# Substitutions in a minibinder against a Vitreoscilla LprI-domain protein

The target was the lysozyme inhibitor LprI N-terminal domain-containing protein from Vitreoscilla.

Target sequence: MKQILAAGVLMVATAFAQAQNYNNGEDLSRFVTSEAFGKMSAAELKPIQKKVQAHLDKCVAATVKHLQQDSKSHGVTAAMVQKHYQVWVPYYKTGCEIYAAEHEEEAQSRANLQMRCEVFSQSSFYSNLLAYQHKPLESCQ

Starting minibinder sequence: SKEEKLIKLEAAVRLIFNGLKLIYFDFQNGKIKDEEEAIEKIKKVLASLPEEERKEFEEIIEEKRELGITPEAIHEIYDEMLKKVKEKYS

Computed backbone of the complex, before any changes:
Amino acid sequence: MKQILAAGVLMVATAFAQAQNYNNGEDLSRFVTSEAFGKMSAAELKPIQKKVQAHLDKCVAATVKHLQQDSKSHGVTAAMVQKHYQVWVPYYKTGCEIYAAEHEEEAQSRANLQMRCEVFSQSSFYSNLLAYQHKPLESCQ
Amino acid sequence: SKEEKLIKLEAAVRLIFNGLKLIYFDFQNGKIKDEEEAIEKIKKVLASLPEEERKEFEEIIEEKRELGITPEAIHEIYDEMLKKVKEKYS
């Protein structure tokens, strides 16, 4: 029991650290498409979802600041990105609730799929943010 | 300029990768029934590209088709697309 829990925690921490160290968008993308991710429970994913959300908040703030300093070259404004993020968060959470309900009848499996969908959606938003930048910010990669 | 086109195409490749991830996620969860449906959706992801780049990227997808709808396949497709854009416009 303790060895299994310790191994699960280690795998989660290692994958999350990789997302922070090299390219948050690319490392998170590899995590959410991994076999390990596909087998993770809601309980294992919830701390990851929270940490990724905190990183997204920082990344959005950095993107907004970058666009305030260099918005002339893109057409995408800081205000557009901030507003998009604010409506995106509740949008993906409710979308994942529907997605999980469509595909899982058993309550635990449904909760697991919903949380996998949420972390997957967070990965997708990183890719959108990187597309708004003409030079990826270190904290968002 | 080459620099502006590089920036735009690198951004496009990242958005394409996001589409590939979504198709993989839907395939694994049974929302996409088979590889033919997955390939058709992938081609729709490429539809907004200029014709030259669309054809090049479609070739990459066809070359990796034998790997199936797998994490290996989508990451190899992404890596190859990004490599071609950087080689062409760097």

All structures and binding effects described here were predicted by computation, not measured.

## H75N

The first candidate carried H75N, in binder helix 4, and its predicted binding was weaker than that of the starting design. His75 had hydrogen-bonded to the target's Arg30 and Thr33 while resting against Arg30. With asparagine, the complex could not be modelled reliably, so the new contacts were unknown. The smaller amide may have been a poor substitute for a ring. The starting design remained the template, the basis for the next substitution.

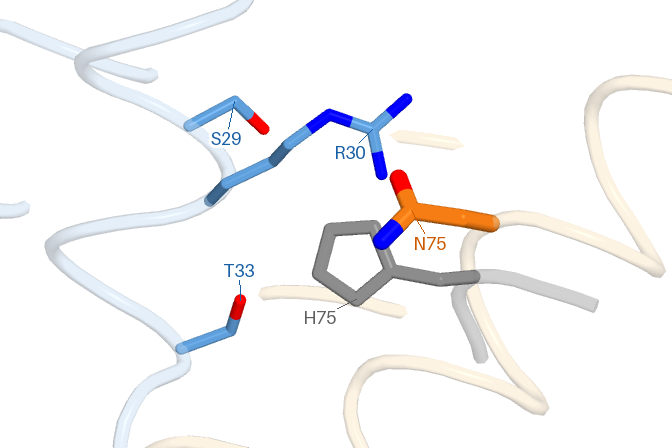
H75N near target Ser29, Arg30 and Thr33, with the old side chain in gray, the new one in orange and target residues in blue. Each close-up shows one of several predicted models, with close polar atoms joined by dashes; a bond that most other predictions lack is treated as absent in the text.

## L22R

L22R, in binder helix 1, strengthened predicted binding. Both leucine and arginine lay against the target's Phe120. Arginine has a long hydrocarbon stem and a flat, charged tip, either of which could suit an aromatic neighbor.

Elsewhere, binder Asn29 gained contact with target Leu113, binder Arg14 and Tyr78 lost their polar links to target Glu26, and binder Lys21 stopped pressing against target Ser29. These mixed changes offered no clear explanation for the gain. The candidate became the template.

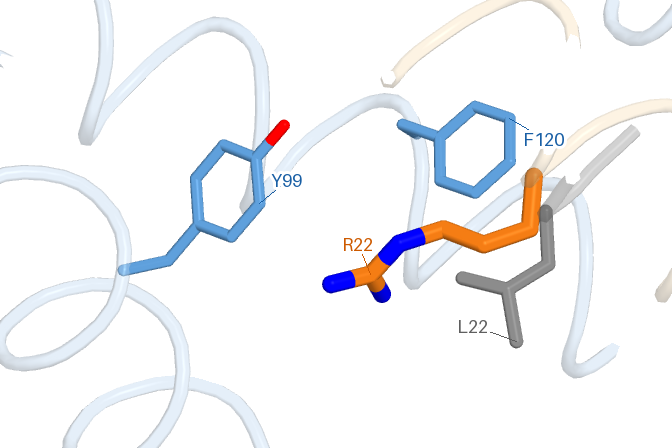
L22R with target Tyr99 and Phe120.

## Q28M

Predicted binding was essentially unchanged by Q28M. Gln28, in binder helix 1, had only grazed the target's Ser34, Glu35 and Gly38, and methionine found no consistent partner. Binder Asn29 also lost its contact with target Leu113. A hydrophobic side chain at this edge apparently had little to bury itself against, and the template kept glutamine.

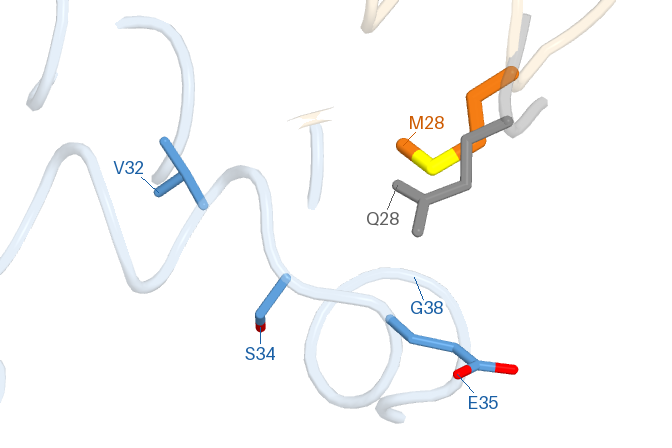
Q28M with target Val32, Ser34, Glu35 and Gly38.

## R14Y

The candidate with R14Y was predicted to bind more strongly. Arg14, in binder helix 1, had already lost its salt bridge in the template and simply leaned on target Leu130. Tyrosine covered both Leu130 and Ala131, and binder His75 gained contact with target Ser29. An aromatic ring probably matched this nonpolar patch better than a charged side chain did. R14Y joined L22R in the template.

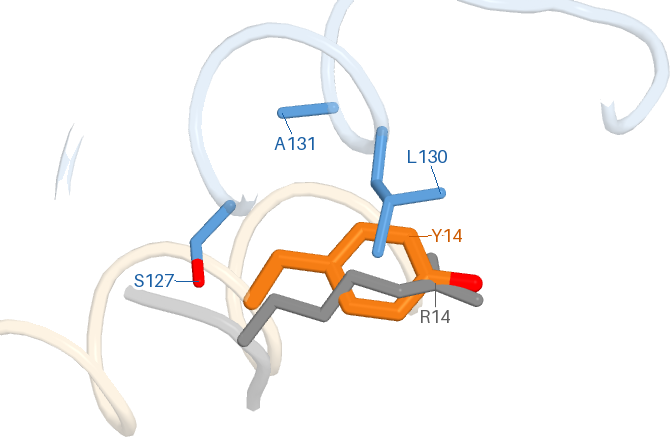
R14Y with target Ser127, Leu130 and Ala131.

## F17N

F17N made little difference to predicted binding. Phe17, in binder helix 1, had rested on target Ser29, whereas asparagine made no lasting contact. Binder His75 also lost touch with Ser29, while binder Lys31 formed a salt bridge with target Glu102. Either the ring had contributed little or these changes offset one another. The substitution was not kept.

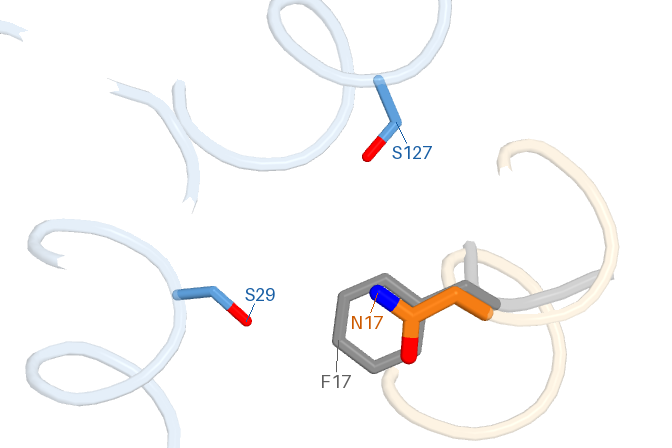
F17N with target Ser29 and Ser127.

## F25D

With F25D, predicted binding became much weaker. Phe25, in binder helix 1, had nestled among the target's Tyr99, Arg116, Cys117 and Phe120. The aspartate candidate gave no trustworthy binding arrangement. Replacing a large ring with a short carboxylate probably removed hydrophobic packing and put a charge where shedding water would be costly, despite the nearby arginine. Phe25 stayed.

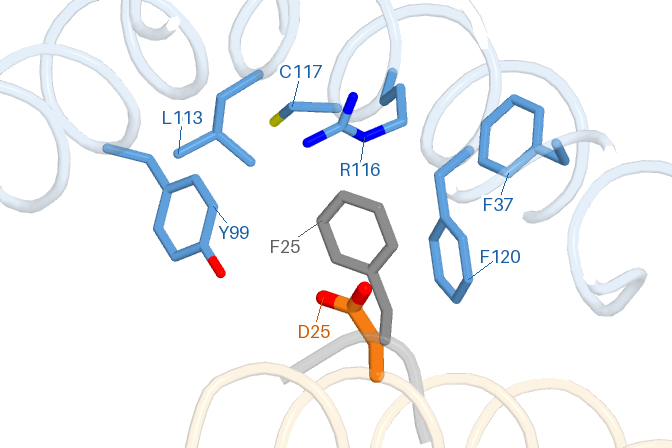
F25D with target Phe37, Tyr99, Leu113, Arg116, Cys117 and Phe120.

## K21A

K21A weakened predicted binding. From binder helix 1, Lys21 had hydrogen-bonded to the target's Ser29 and Ser123 and lain along Thr33 and Phe120. Alanine retained only the Phe120 contact.

Binder Tyr14 traded target Ala131 for Gly25 and Ser127, and binder Asn18 and Tyr24 lost hydrogen bonds to the backbone of target Ser124 and Thr33, respectively. Lysine's reach and polar tip thus seemed to help seat the surrounding helix. The template retained it.

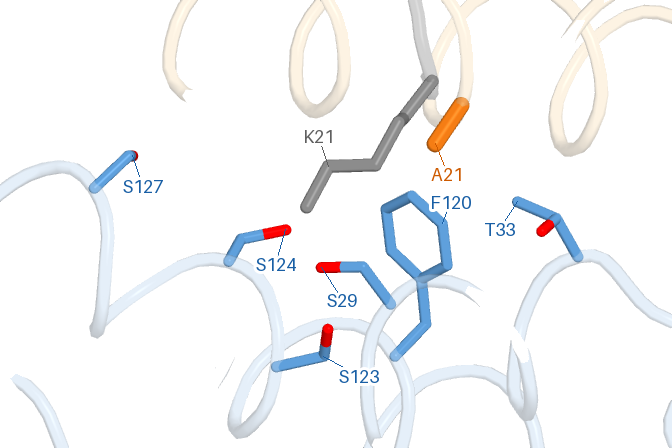
K21A with target Ser29, Thr33, Phe120, Ser123, Ser124 and Ser127.

## A11Y

Weaker predicted binding followed A11Y, in binder helix 1. Tyrosine touched target Ala131, as alanine had, without finding another partner. Meanwhile, binder Tyr14 lost contact with Ala131, binder Leu15 with target Asn128, and binder Tyr24 lost its hydrogen bond to the backbone of target Thr33. The larger side chain may have disturbed a close approach between helices. It was not carried forward.

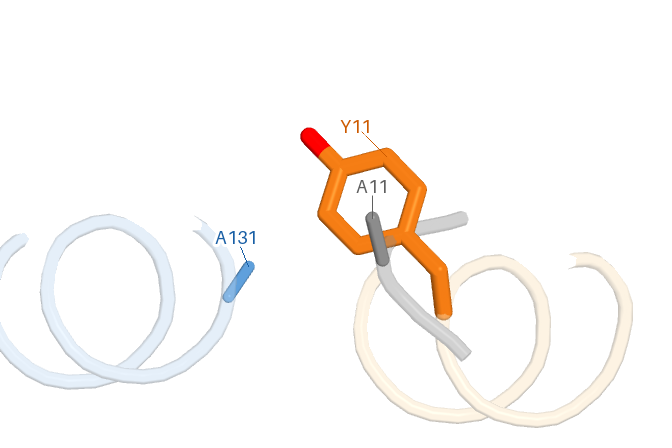
A11Y with target Ala131.

## H75W

H75W made predicted binding much stronger. In the template, His75 of binder helix 4 had lain against the target's Ser29 and Arg30 and hydrogen-bonded to Thr33. Tryptophan preserved all of this and extended to target Glu26.

Its indole offers a broader flat surface while retaining an NH that can donate a hydrogen bond. Together with the asparagine result, this suggested that the site rewarded ring surface, and that a polar group alone was not enough. The template now carried R14Y, L22R and H75W.

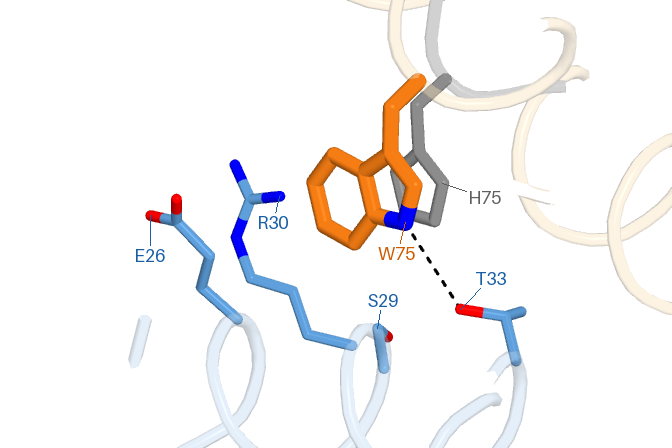
H75W with target Glu26, Ser29, Arg30 and Thr33.

## R22N

The R22N candidate was predicted to bind more weakly than the template. Arg22 in binder helix 1 had sat against target Phe120, but asparagine only brushed Phe120 and Ser124. It was probably too short to cover the ring. Since arginine had also outperformed leucine, reach seemed useful here, although a role for charge could not be separated from it. Arg22 was kept.

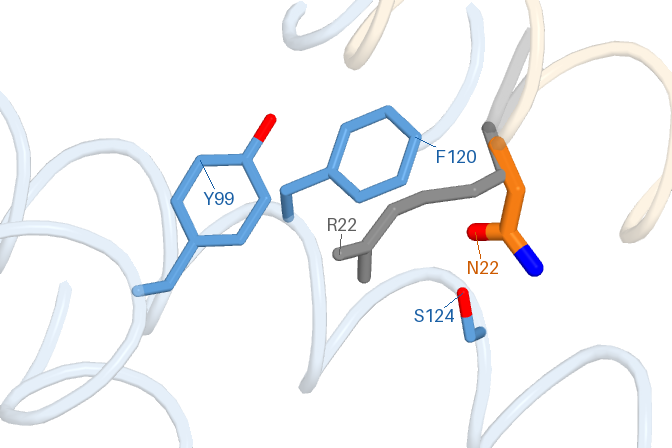
R22N with target Tyr99, Phe120 and Ser124.

## F17L

After F17L, predicted binding stayed about level. Leucine made only glancing contact with target Ser29, where the phenylalanine in binder helix 1 had rested. Binder Lys21 and Ile74 gained contacts with target Ser29 and Thr33, respectively, while binder Asn18 lost its hydrogen bond to target Asn128. With asparagine also tolerated, position 17 appeared not to need a ring. The template was unchanged.

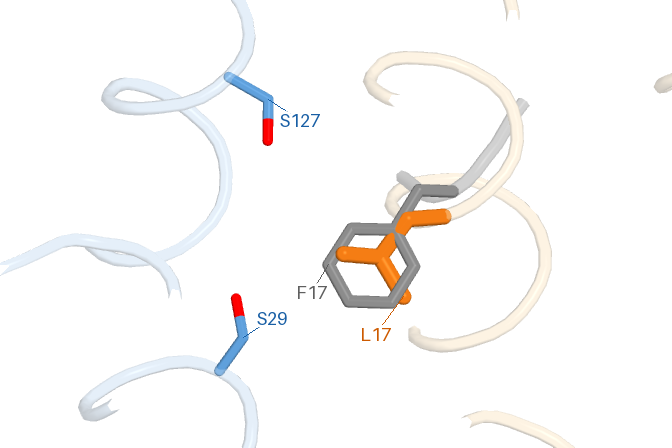
F17L with target Ser29 and Ser127.

## A11L

A11L left predicted binding far weaker. Leucine at this helix 1 position of the binder touched target Ala131 just as alanine had, so the contacts did not explain the drop. Both larger replacements had now fared worse than alanine, consistent with limited room. Leucine cost more than the bigger tyrosine, however, so shape may have mattered as well as volume. Ala11 remained.

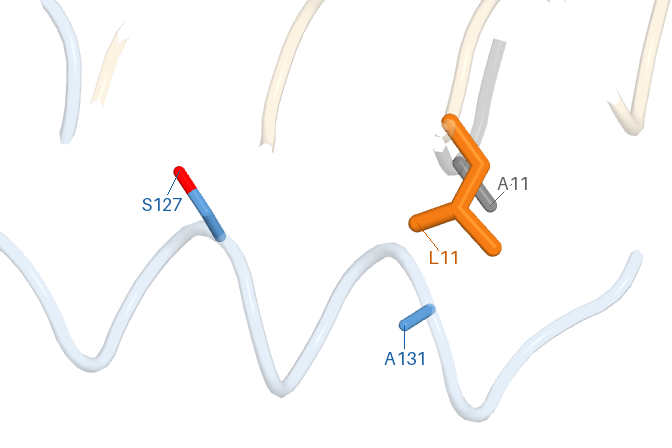
A11L with target Ser127 and Ala131.

## D26K

Reversing a charge in binder helix 1 with D26K sharply weakened predicted binding. Asp26 had hydrogen-bonded to target Tyr99, while lysine merely lay against it. A carboxylate readily accepts a hydrogen bond from a tyrosine hydroxyl, which a protonated amine cannot do. Losing that bond was a plausible cause, though the altered charge may also have contributed. The template kept aspartate.

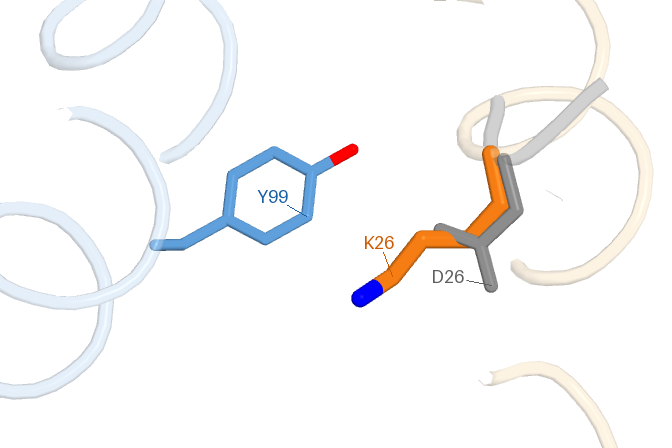
D26K with target Tyr99.

## E3Q

The E3Q candidate was predicted to bind about as well as the template. Glu3, near the start of binder helix 1, had only skimmed target His134, and glutamine held no regular contact. The negative charge seemed dispensable at this peripheral position, but removing it brought no advantage and the substitution was set aside.

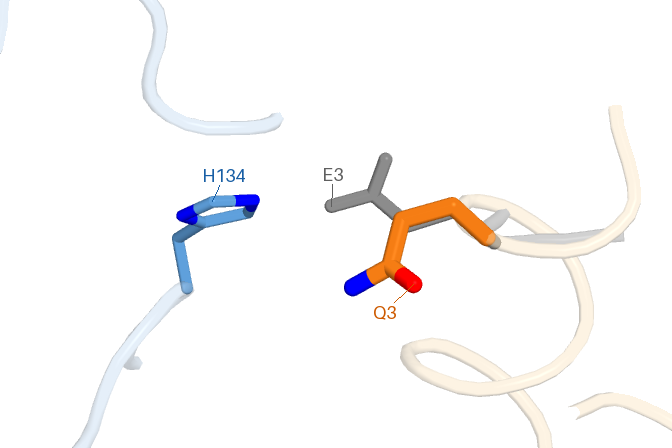
E3Q with target His134.

## K21W

Predicted binding was much weaker with K21W, in binder helix 1. Lysine had reached the hydroxyls of target Ser29 and Ser123 while lying against Thr33 and Phe120. The tryptophan complex was too uncertain for its contacts to be read. A rigid indole may not have fitted where a slender, flexible chain had passed, even though it had suited binder position 75. Lys21 stayed in the template.

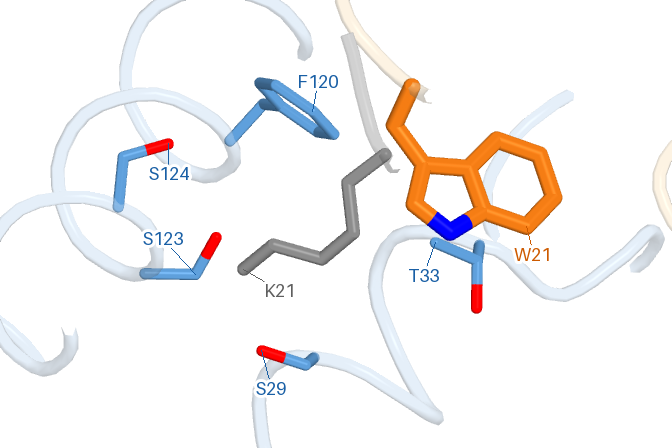
K21W with target Ser29, Thr33, Phe120, Ser123 and Ser124.

## K21F

K21F, at the same binder position, also gave far weaker predicted binding. Again, no dependable model of the complex emerged. Phenylalanine might in principle have stacked with target Phe120, but its side chain could not replace lysine's hydrogen bonds to target Ser29 and Ser123. The result reinforced the inference that this space favored a narrow chain with a polar end. The candidate was dropped.

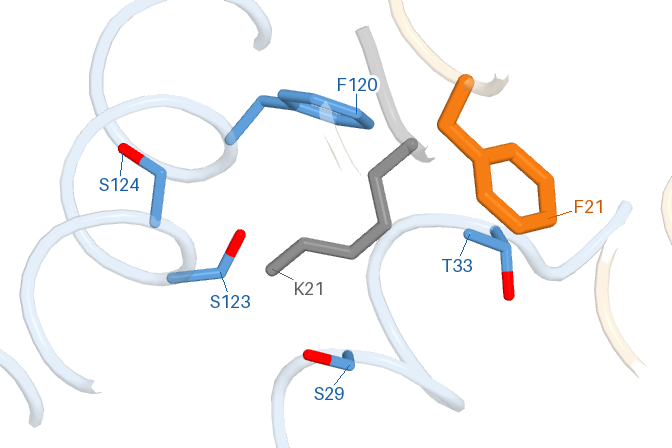
K21F with target Ser29, Thr33, Phe120, Ser123 and Ser124.

## N18L

A large fall in predicted binding strength came with N18L. Asn18, in binder helix 1, had rested against target Ser124 and hydrogen-bonded to its backbone, as well as to target Ser127 and Asn128. Leucine kept only the nonbonded contact with Ser124.

Binder Leu15 and Phe17 also lost touch with target Ala131 and Ser29, respectively, though binder Asn29 gained target Leu113. Leucine is close to asparagine in size, so the missing amide, which both donates and accepts hydrogen bonds, was the likely cause. Asn18 was retained.

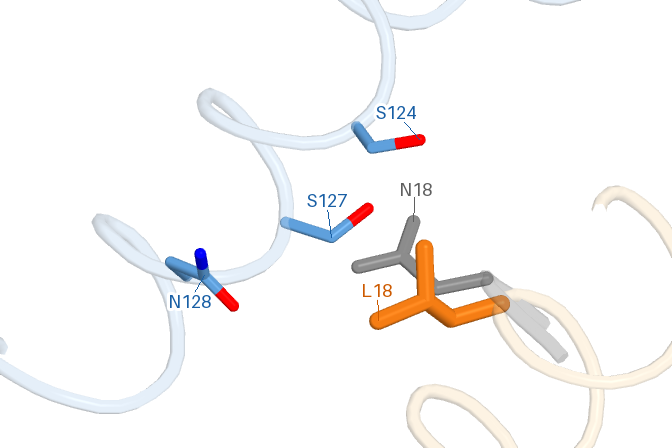
N18L with target Ser124, Ser127 and Asn128.

## K21Q

The candidate bearing K21Q was predicted to bind much more weakly. Glutamine in binder helix 1 still touched target Phe120, but hydrogen-bonded to Thr33 and the backbone of Ser29, losing lysine's link to Ser123. Binder Asn18 exchanged its bonds to the target's Ser124 backbone, Ser127 and Asn128 for a bond to the Ser124 side chain and simple contact with Ser127. Binder Phe25 gained contact with target Phe37.

Polarity alone was evidently insufficient. Glutamine fared worse even than alanine, perhaps because its alternative bonds drew the interface into a poorer arrangement. The template kept lysine.

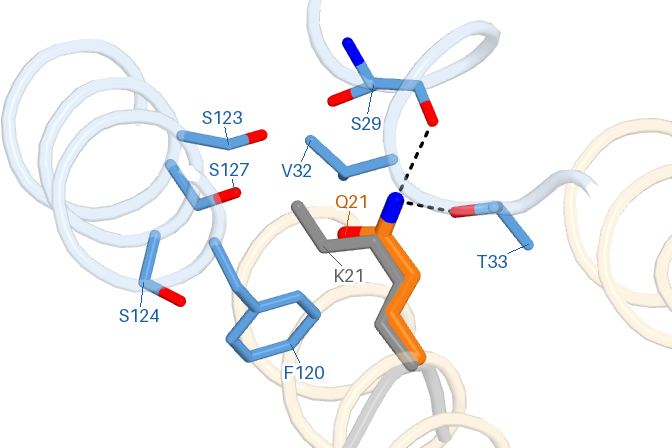
K21Q with target Ser29, Val32, Thr33, Phe120, Ser123, Ser124 and Ser127.

## E3I

E3I resulted in weaker predicted binding. Like glutamine, isoleucine lacked the faint contact that binder Glu3 had made with target His134, and binder Asn29 gained contact with target Leu113. These changes did not account for the decline. A branched, nonpolar residue may have suited the start of helix 1 less well than either polar one. It was not adopted.

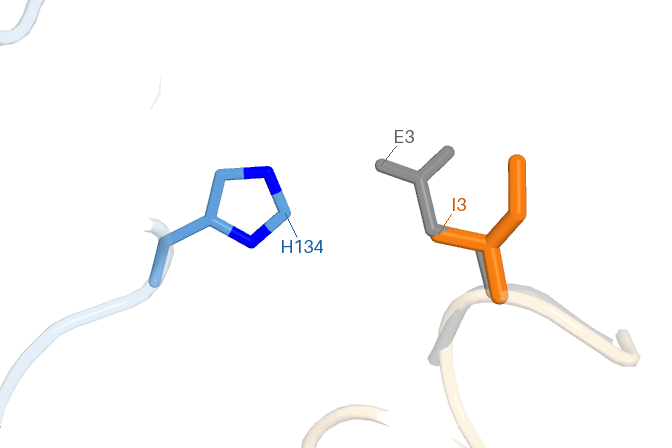
E3I with target His134.

## The final design and what the target favored

The best design was the template carrying R14Y, L22R and H75W. Its predicted binding was much stronger than that of the starting design, and its interface was modelled with confidence.

Final sequence: SKEEKLIKLEAAVYLIFNGLKRIYFDFQNGKIKDEEEAIEKIKKVLASLPEEERKEFEEIIEEKRELGITPEAIWEIYDEMLKKVKEKYS

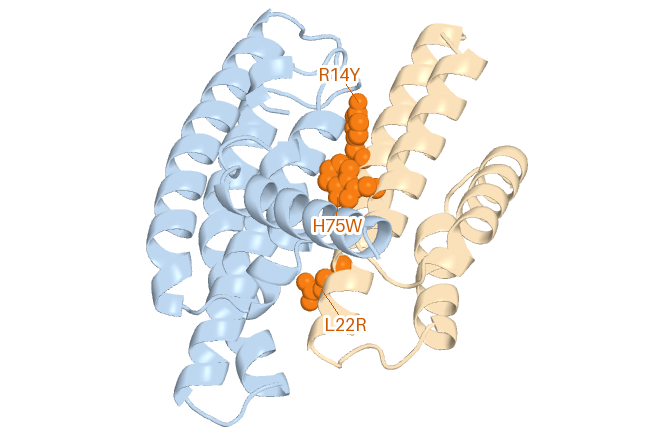
The whole final complex, with the target in pale blue, the binder in pale orange and side chains that differ from the start as orange spheres.

The predictions favored a binder whose helix 1 combined well-placed hydrogen bonds with aromatic packing. The polar contacts came from binder Asn18 facing target Ser124, Ser127 and Asn128, binder Lys21 reaching target Ser29 and Ser123, and binder Asp26 pairing with target Tyr99. These positions appeared to want a small amide, a long flexible amine and a hydrogen-bond acceptor, respectively.

For packing, the models favored binder Phe25 among target Tyr99, Arg116, Cys117 and Phe120, a long arginine at binder position 22 against target Phe120, and binder Tyr14 over target Leu130 and Ala131. Binder position 11 did best as a small alanine opposite target Ala131. On helix 4, binder Trp75 gave the largest predicted gain, spreading across target Glu26, Ser29 and Arg30 while keeping a hydrogen bond to Thr33.

In the binder, the predictions argued against enlarging Ala11, making position 18 nonpolar, putting an aromatic or shorter residue in place of Lys21, shortening Arg22 or the ring at position 75, introducing an acid at position 25, or reversing the charge of Asp26. Positions 17 and 28 tolerated the substitutions tried without benefit, and position 3 tolerated glutamine but not isoleucine. Added bulk was favored where it extended an existing contact, and disfavored where it displaced hydrogen bonds or seemed to crowd a close fit.